Client: The target is the ribonuclease P protein component from unclassified Rickettsiales: MSLNKIKKNSDYALVFKHGKYLNLESFTIQYYNKTSTNLHKSTRFGIIASRKVGNSIKRNLAKRRIRALIVSLQSLFQNGYDYILIAKKKVIDMKFDCLSLELSNGLKKIKLIEK

The starting antibody Fv, with heavy (HC) and light (LC) chains each numbered sequentially: VH: DVQLQESGPSLVKPSQTLSLTCSVTGDEIIRYFMSWIRKFPGNRLEYMGYVILNAYSGYNPSLKSRISITRDTSKNQYYLDLNSVTTEDTATYYCANLKNDYWGQGTLVTVSA VL: DIVLTQSPATLSVTPGNSVSLSCRASQSVGNRLHWYQQKSHESPRLLIKFVSQRASGIPSRFSGSGSGTDFTLSINSVETEDFGMYFCQQDYSFLDTFGGGTKLEIK

Predicted complex (target, then binder):
Amino acid sequence: MSLNKIKKNSDYALVFKHGKYLNLESFTIQYYNKTSTNLHKSTRFGIIASRKVGNSIKRNLAKRRIRALIVSLQSLFQNGYDYILIAKKKVIDMKFDCLSLELSNGLKKIKLIEK
Amino acid sequence: DVQLQESGPSLVKPSQTLSLTCSVTGDEIIRYFMSWIRKFPGNRLEYMGYVILNAYSGYNPSLKSRISITRDTSKNQYYLDLNSVTTEDTATYYCANLKNDYWGQGTLVTVSA
Amino acid sequence: DIVLTQSPATLSVTPGNSVSLSCRASQSVGNRLHWYQQKSHESPRLLIKFVSQRASGIPSRFSGSGSGTDFTLSINSVETEDFGMYFCQQDYSFLDTFGGGTKLEIK
């Protein structure tokens, strides 16, 4: 399954400008509820890995691991949201199942905040 | 706790470039949507522009040919450059994250020959 | 860009009385209309977000209402600490704009 990606720079900016965030050990989740807007309401994803993660090889690895996490946990992402996951260095150092548990718990916490 | 602090010259000559730095302490820069706002002597506020984490920037059209807003995530610093200033650019300059209600204390910049 | 017009420019009030401040947008901003307070020698402070939601720590005497293009900030029983400037701000468009401000002063 391919991810529905955030494509426009202005749409990325809206998530940072108008959205909320949850800071975790391996990544930060930026999220923006579009359900009360005039915007297209399909759920979309962005992935950011900065030089703090490492060189280009490590950054690409971080992005691949995050894509896999999103696909595996897709049912926990809320409809009508734009999400941006920002990799920290632990994304490439931690076991995948530890990352999965961390993201799963984070997404459940976001559902409680947004309730 | 988050603190924003503006720094730079308090006096700039006409036709020069005004350069200001916003230093951030006590928070993660990864959620930063940082804006620059200025207050003119008549208490009017003007939104100048913004920069976001992956260097996406947007500017007030009235300033677009003269303004640059950038950041250095390794230093937790944000920068404002305003070229070719005139006396009409005299104002108090703020860096701010409006969504989270974080404002710097402001720095008065006077443009005078 | 979206122009926000605030009225009145100056409002004189005796402490204890109630006031209303107006903000009108040149086009609809949905619910993305926010109110800031700026006291002398201070940075602006968020009072009301999304038309009617008080920001953290803001006293209940402040309230907001309105929709679309017409918005009101109400202050019930004005206190001496409330004097200063009040700005509306929109972030519906990508470029934020501020209103011209209303100065609240002692009568």

Consultant: All structures and binding changes here are predictions rather than measurements.

Client: The backbone of LC D91 hydrogen-bonds to target H18. Might the LC D91E variant be expected to bind more poorly?

Consultant: Yes, poorer binding is expected, with no reliable pose. The longer side chain may fit badly beside the target helix.

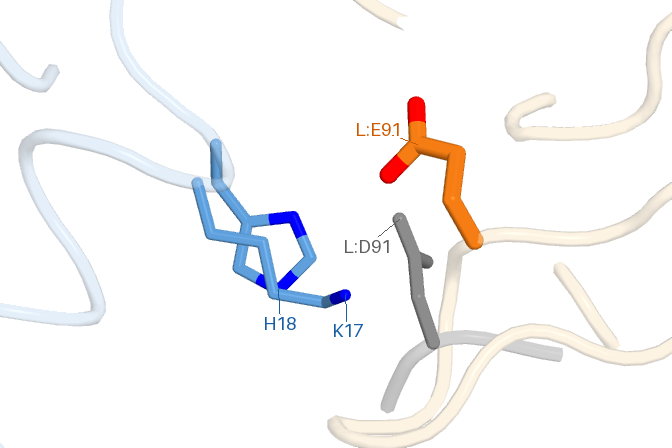
LC D91E near target K17 and H18, with the old side chain gray, the new orange and target residues blue. In every panel, a dashed line is a polar contact in that particular model; the discussion ignores those that don't recur across predictions.

Client: LC S93 grazes target K17. How does LC S93Q affect recognition?

Consultant: Predicted recognition is essentially the same, although the pose shifts. Glutamine finds no lasting contact, suggesting this side chain contributes little.

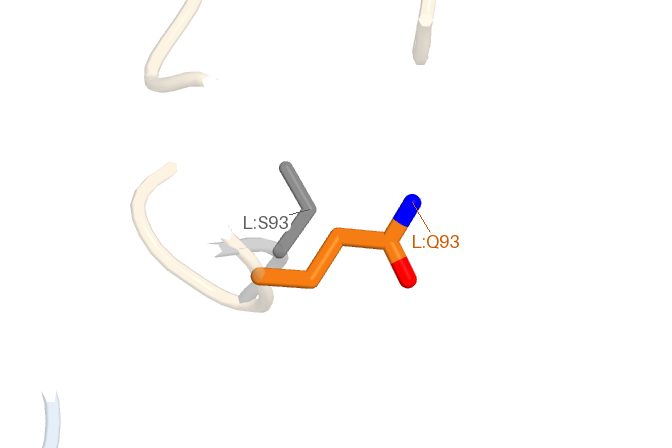
LC S93Q, with the old binder overlaid on the new pose.

Client: HC Y56 lies against target N9 and Y12, hydrogen-bonding to the former. Would HC Y56G tighten or loosen the grip?

Consultant: Neither, in the prediction. Glycine only brushes target N9, but HC Y50 picks up a hydrogen bond there, perhaps compensating.

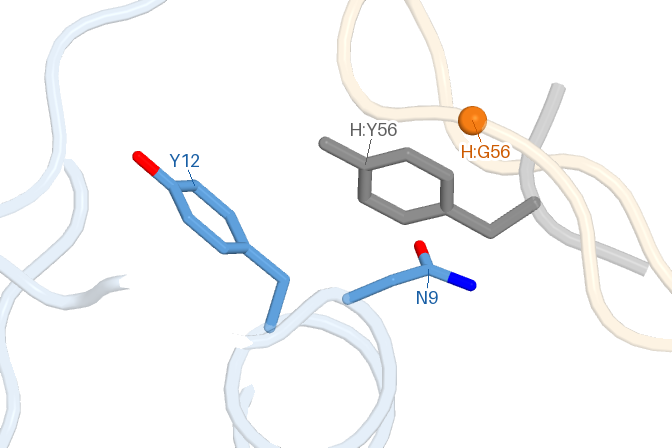
HC Y56G near target N9 and Y12.

Client: LC D96 forms a salt bridge with target K17, which LC L95 skims; HC I29 and I30 make no stable contact. Might HC I29V+I30L with LC L95G+D96R bind more poorly?

Consultant: Yes, weaker binding is predicted, without a dependable pose. Arginine facing lysine plausibly turns attraction into repulsion, though that edit isn't isolated.

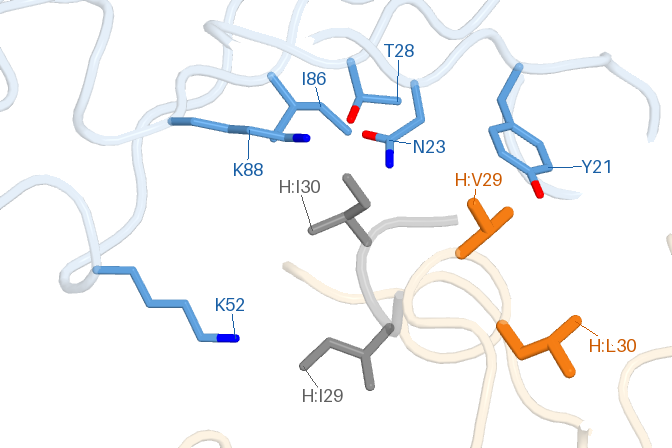
HC I29V+I30L overlaid on the earlier pose, near target Y21, T28 and I86.

Client: HC L53 rests on target F16. Could you help me understand the effect of HC L53Y?

Consultant: Predicted recognition improves greatly, and this becomes the parent. Tyrosine keeps target F16 and reaches I48 and I86 on the target's strands. Its larger ring probably covers this hydrophobic patch more fully.

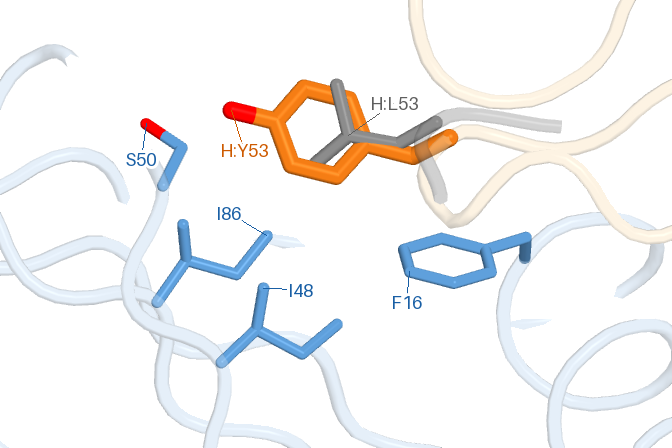
HC L53Y near target F16, I48 and I86.

Client: HC I52 nestles against target Y12, A13 and F16. Would HC I52W tighten or loosen the grip?

Consultant: Loosen it sharply, by prediction, leaving no convincing pose. Tryptophan is probably too bulky so close to the helix.

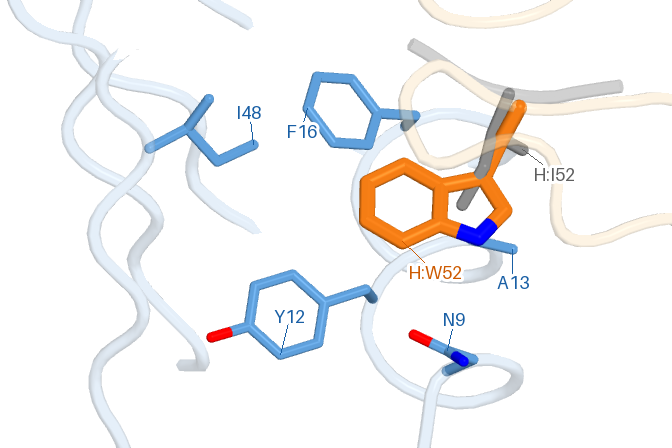
HC I52W near target Y12, A13 and F16.

Client: HC F33 contacts target F16 and K17. Might HC F33L bind more poorly?

Consultant: No; it is expected to bind better, and is carried forward. Leucine keeps both contacts and adds target A13, while HC E28 gains a salt bridge to target K52. A smaller side chain may let the loop settle differently.

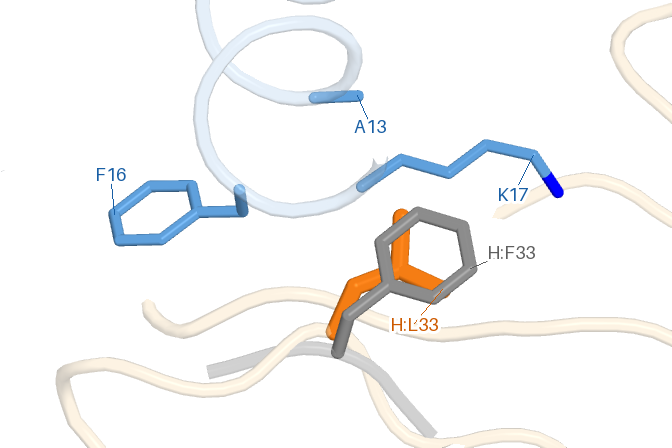
HC F33L near target A13, F16 and K17.

Client: HC D27 and Y32 graze target Y21 and F16, respectively; HC N54 hydrogen-bonds to target N9, and LC R32 to target H18. How does HC D27E+Y32F+N54S with LC R32I affect recognition?

Consultant: Modelled recognition suffers badly. Both hydrogen bonds disappear, as does the one from LC D91 to target H18. Losing these polar anchors may explain it, but no single edit can be blamed.

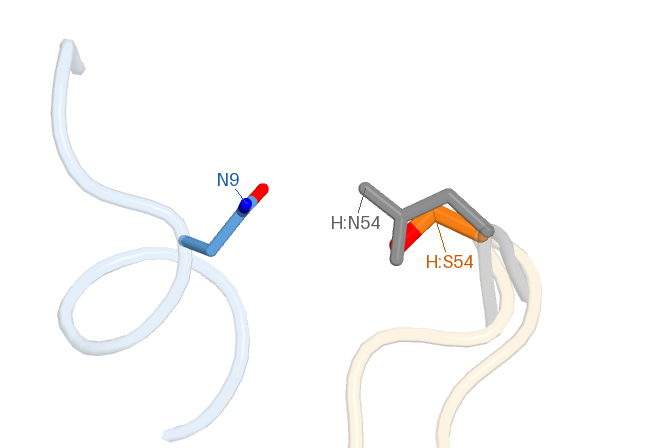
HC N54S near target N9.

Client: LC F94 sits on target A13, L14 and K17, with a backbone hydrogen bond to the last. Would LC F94L tighten or loosen the grip?

Consultant: It is predicted to tighten it, giving a new parent. Leucine keeps that bond and covers target S10, A13 and L14, perhaps fitting the helix better than a rigid ring. HC D27 and Y32 also gain hydrogen bonds to target Y21.

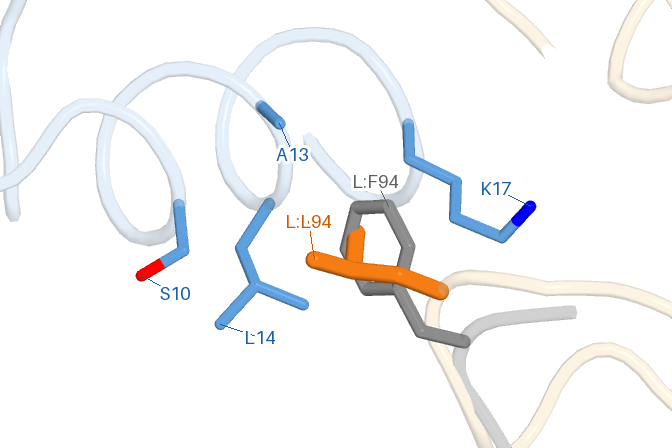
LC F94L near target S10, A13, L14 and K17.

Client: HC I52, HC Y56 and LC L94 all press on the helix around target A13, which HC Y50 brushes. Might HC Y50V+I52W+Y56T with LC L94D bind more poorly?

Consultant: Yes, far poorer binding is expected, and no trustworthy pose emerges. HC I52W is harmful alone and might suffice; a charge against the nonpolar helix face could add to the damage.

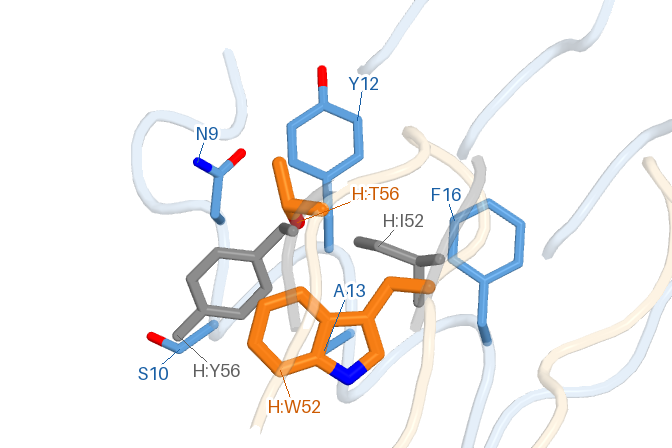
HC I52W+Y56T overlaid on the earlier pose, near target N9, Y12, A13 and F16.

Client: LC L94 covers target S10, A13 and L14. What does LC L94P do to recognition?

Consultant: It suffers greatly in the prediction. Proline retains the backbone bond to target K17 but loses target A13. Its ring may constrain the loop and cover the helix less well.

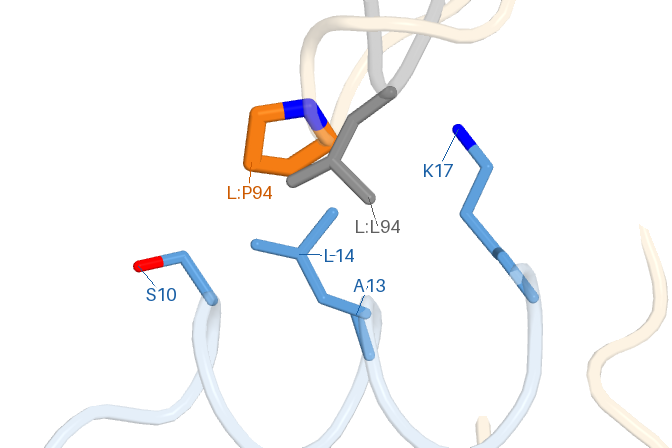
LC L94P near target S10, A13, L14 and K17.

Client: HC I30 leans on target I48 and I86. Would HC I30L tighten or loosen the grip?

Consultant: A looser grip is predicted. Leucine only skims target I86 and its surroundings, so isoleucine's branching probably suits this patch better.

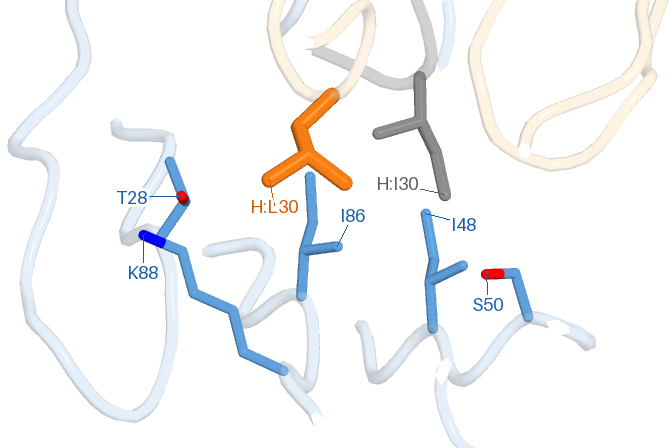
HC I30L near target T28, I48 and I86.

Client: HC Y50 just reaches target A13. Might HC Y50E bind more poorly?

Consultant: Yes, much poorer binding is expected, despite a new salt bridge to target K17. Contacts with target Y21, N23 and I86 are lost elsewhere. Burying another acid near a lysine already paired with LC D96 may cost more than it returns.

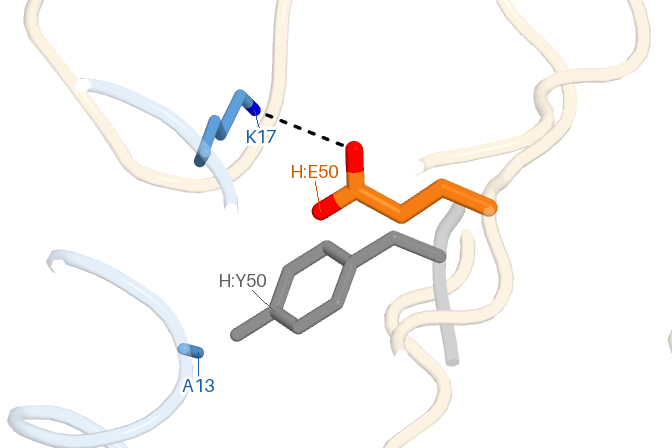
HC Y50E near target A13 and K17.

Client: HC N100 has no lasting target contact. How would HC N100Y change recognition?

Consultant: Predicted recognition suffers. Tyrosine meets target Y21, but HC D27 loses its hydrogen bond there and HC I30 leaves target I86. The ring may displace the neighbouring loop.

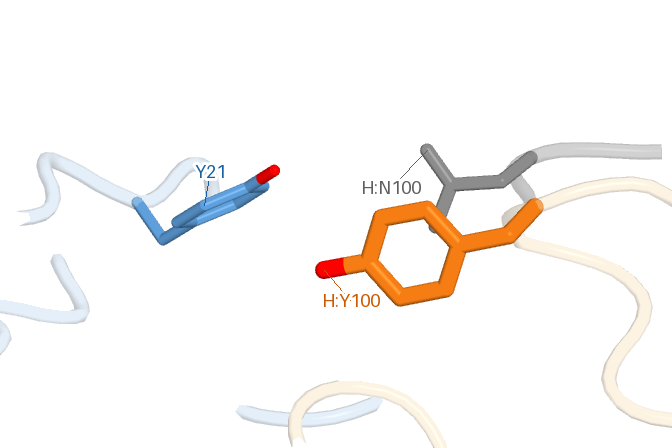
HC N100Y near target Y21.

Client: Returning to LC L94, on target S10, A13 and L14, would LC L94K tighten or loosen the grip?

Consultant: Loosen it severely, according to the prediction. Lysine gives up that packing and the backbone bond, merely grazing target K17. A positive charge probably suits neither the nonpolar patch nor that nearby lysine.

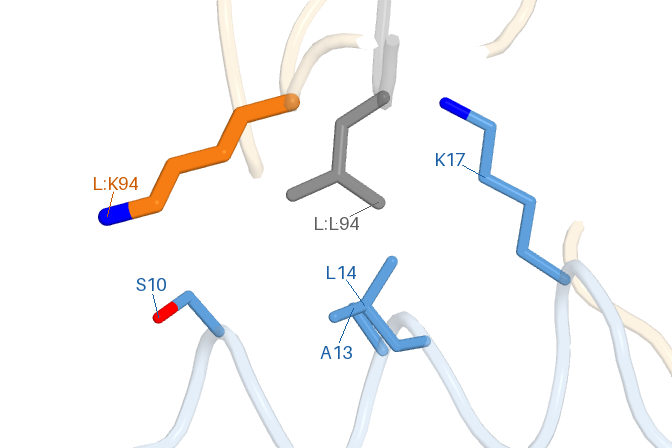
LC L94K near target S10, A13, L14 and K17.

Client: HC E28 pairs with target K52, and HC R31 contacts target Y21, N23, T28 and Q30, close to target K88. HC N100 is unengaged, and LC S93 brushes target K17. Might HC E28D+R31G+N100D with LC S93N bind more poorly?

Consultant: No; better binding is predicted, making this the parent. HC D28 keeps the salt bridge, HC G31 retains only the backbone bond to target Q30, and HC D100 hydrogen-bonds to target Y21. LC N93 remains peripheral. The new bond and relief of repulsion from target K88 may both help, but their contributions can't be separated.

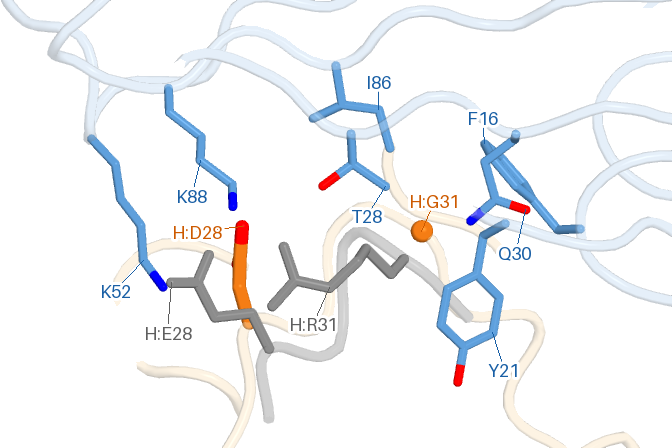
HC R31G+E28D near target Y21, Q30, K52 and K88.

Client: HC Y32 lightly touches target F16. What effect does HC Y32D have on recognition?

Consultant: It is predicted to suffer. Aspartate contacts target F16 and hydrogen-bonds to target Q30, but HC I30 loses target S50 and I86. A charge beside this hydrophobic patch may be costly.

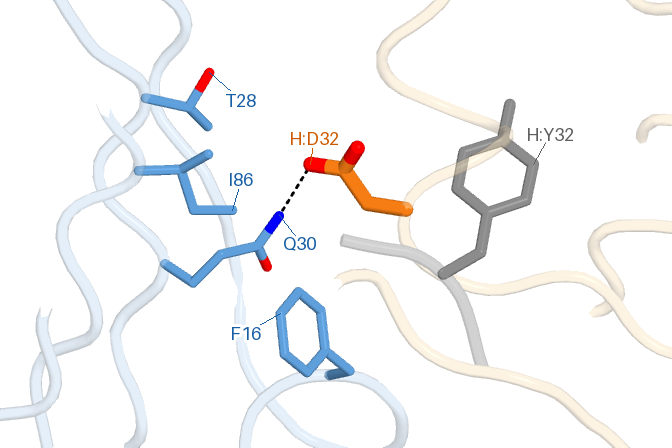
HC Y32D near target F16, Q30 and I86.

Client: HC L33 touches target A13, F16 and K17. Would the reversal, HC L33F, tighten or loosen the grip?

Consultant: Likely neither; predicted binding is similar, so the parent stays. Phenylalanine now reaches the same residues, suggesting that leucine's earlier advantage depends on its surroundings.

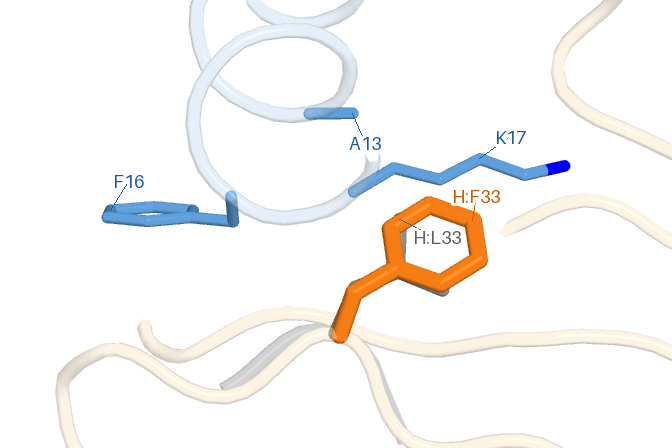
HC L33F near target A13, F16 and K17.

Client: Which design comes out best overall?

Consultant: The one carrying HC E28D+R31G+F33L+L53Y+N100D and LC S93N+F94L, predicted to bind far better than the start: VH: DVQLQESGPSLVKPSQTLSLTCSVTGDDIIGYLMSWIRKFPGNRLEYMGYVIYNAYSGYNPSLKSRISITRDTSKNQYYLDLNSVTTEDTATYYCANLKDDYWGQGTLVTVSA VL: DIVLTQSPATLSVTPGNSVSLSCRASQSVGNRLHWYQQKSHESPRLLIKFVSQRASGIPSRFSGSGSGTDFTLSINSVETEDFGMYFCQQDYNLLDTFGGGTKLEIK

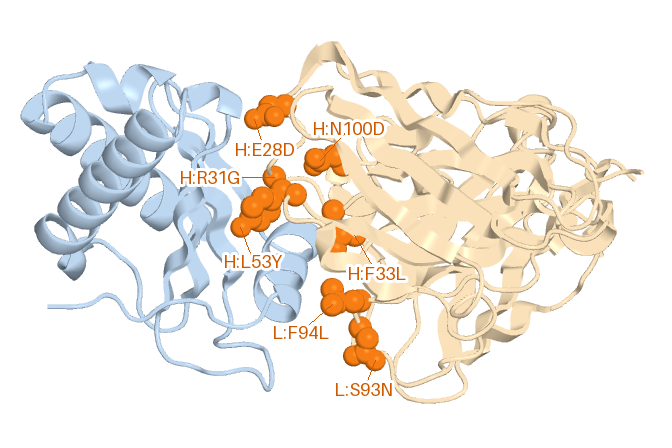
The final complex, with the target pale blue, the binder pale orange and side chains that differ from the start as orange spheres.

Client: What does this target want from a binder?

Consultant: The predictions favor closely fitting hydrophobic side chains on the helix around target A13 and F16: isoleucine at HC 52, leucine at LC 94, and leucine or, in the final setting, phenylalanine at HC 33. Toward target I48 and I86, they favor tyrosine at HC 53 and isoleucine at HC 30.

Around that core, the favored design places acids against lysines, with LC D96 at target K17 and HC D28 at target K52. LC R32 and D91 hold target H18, while hydrogen bonds link HC N54 to target N9, HC D100 to target Y21, and HC K99 to the target backbone. Most of these polar contacts are not tested singly.

The predictions argue against large rings at HC 52 and 100, a longer acid at LC 91, lysine or proline at LC 94, and acids at HC 32 or 50. A new contact, even a salt bridge, can accompany weaker predicted binding when existing contacts give way.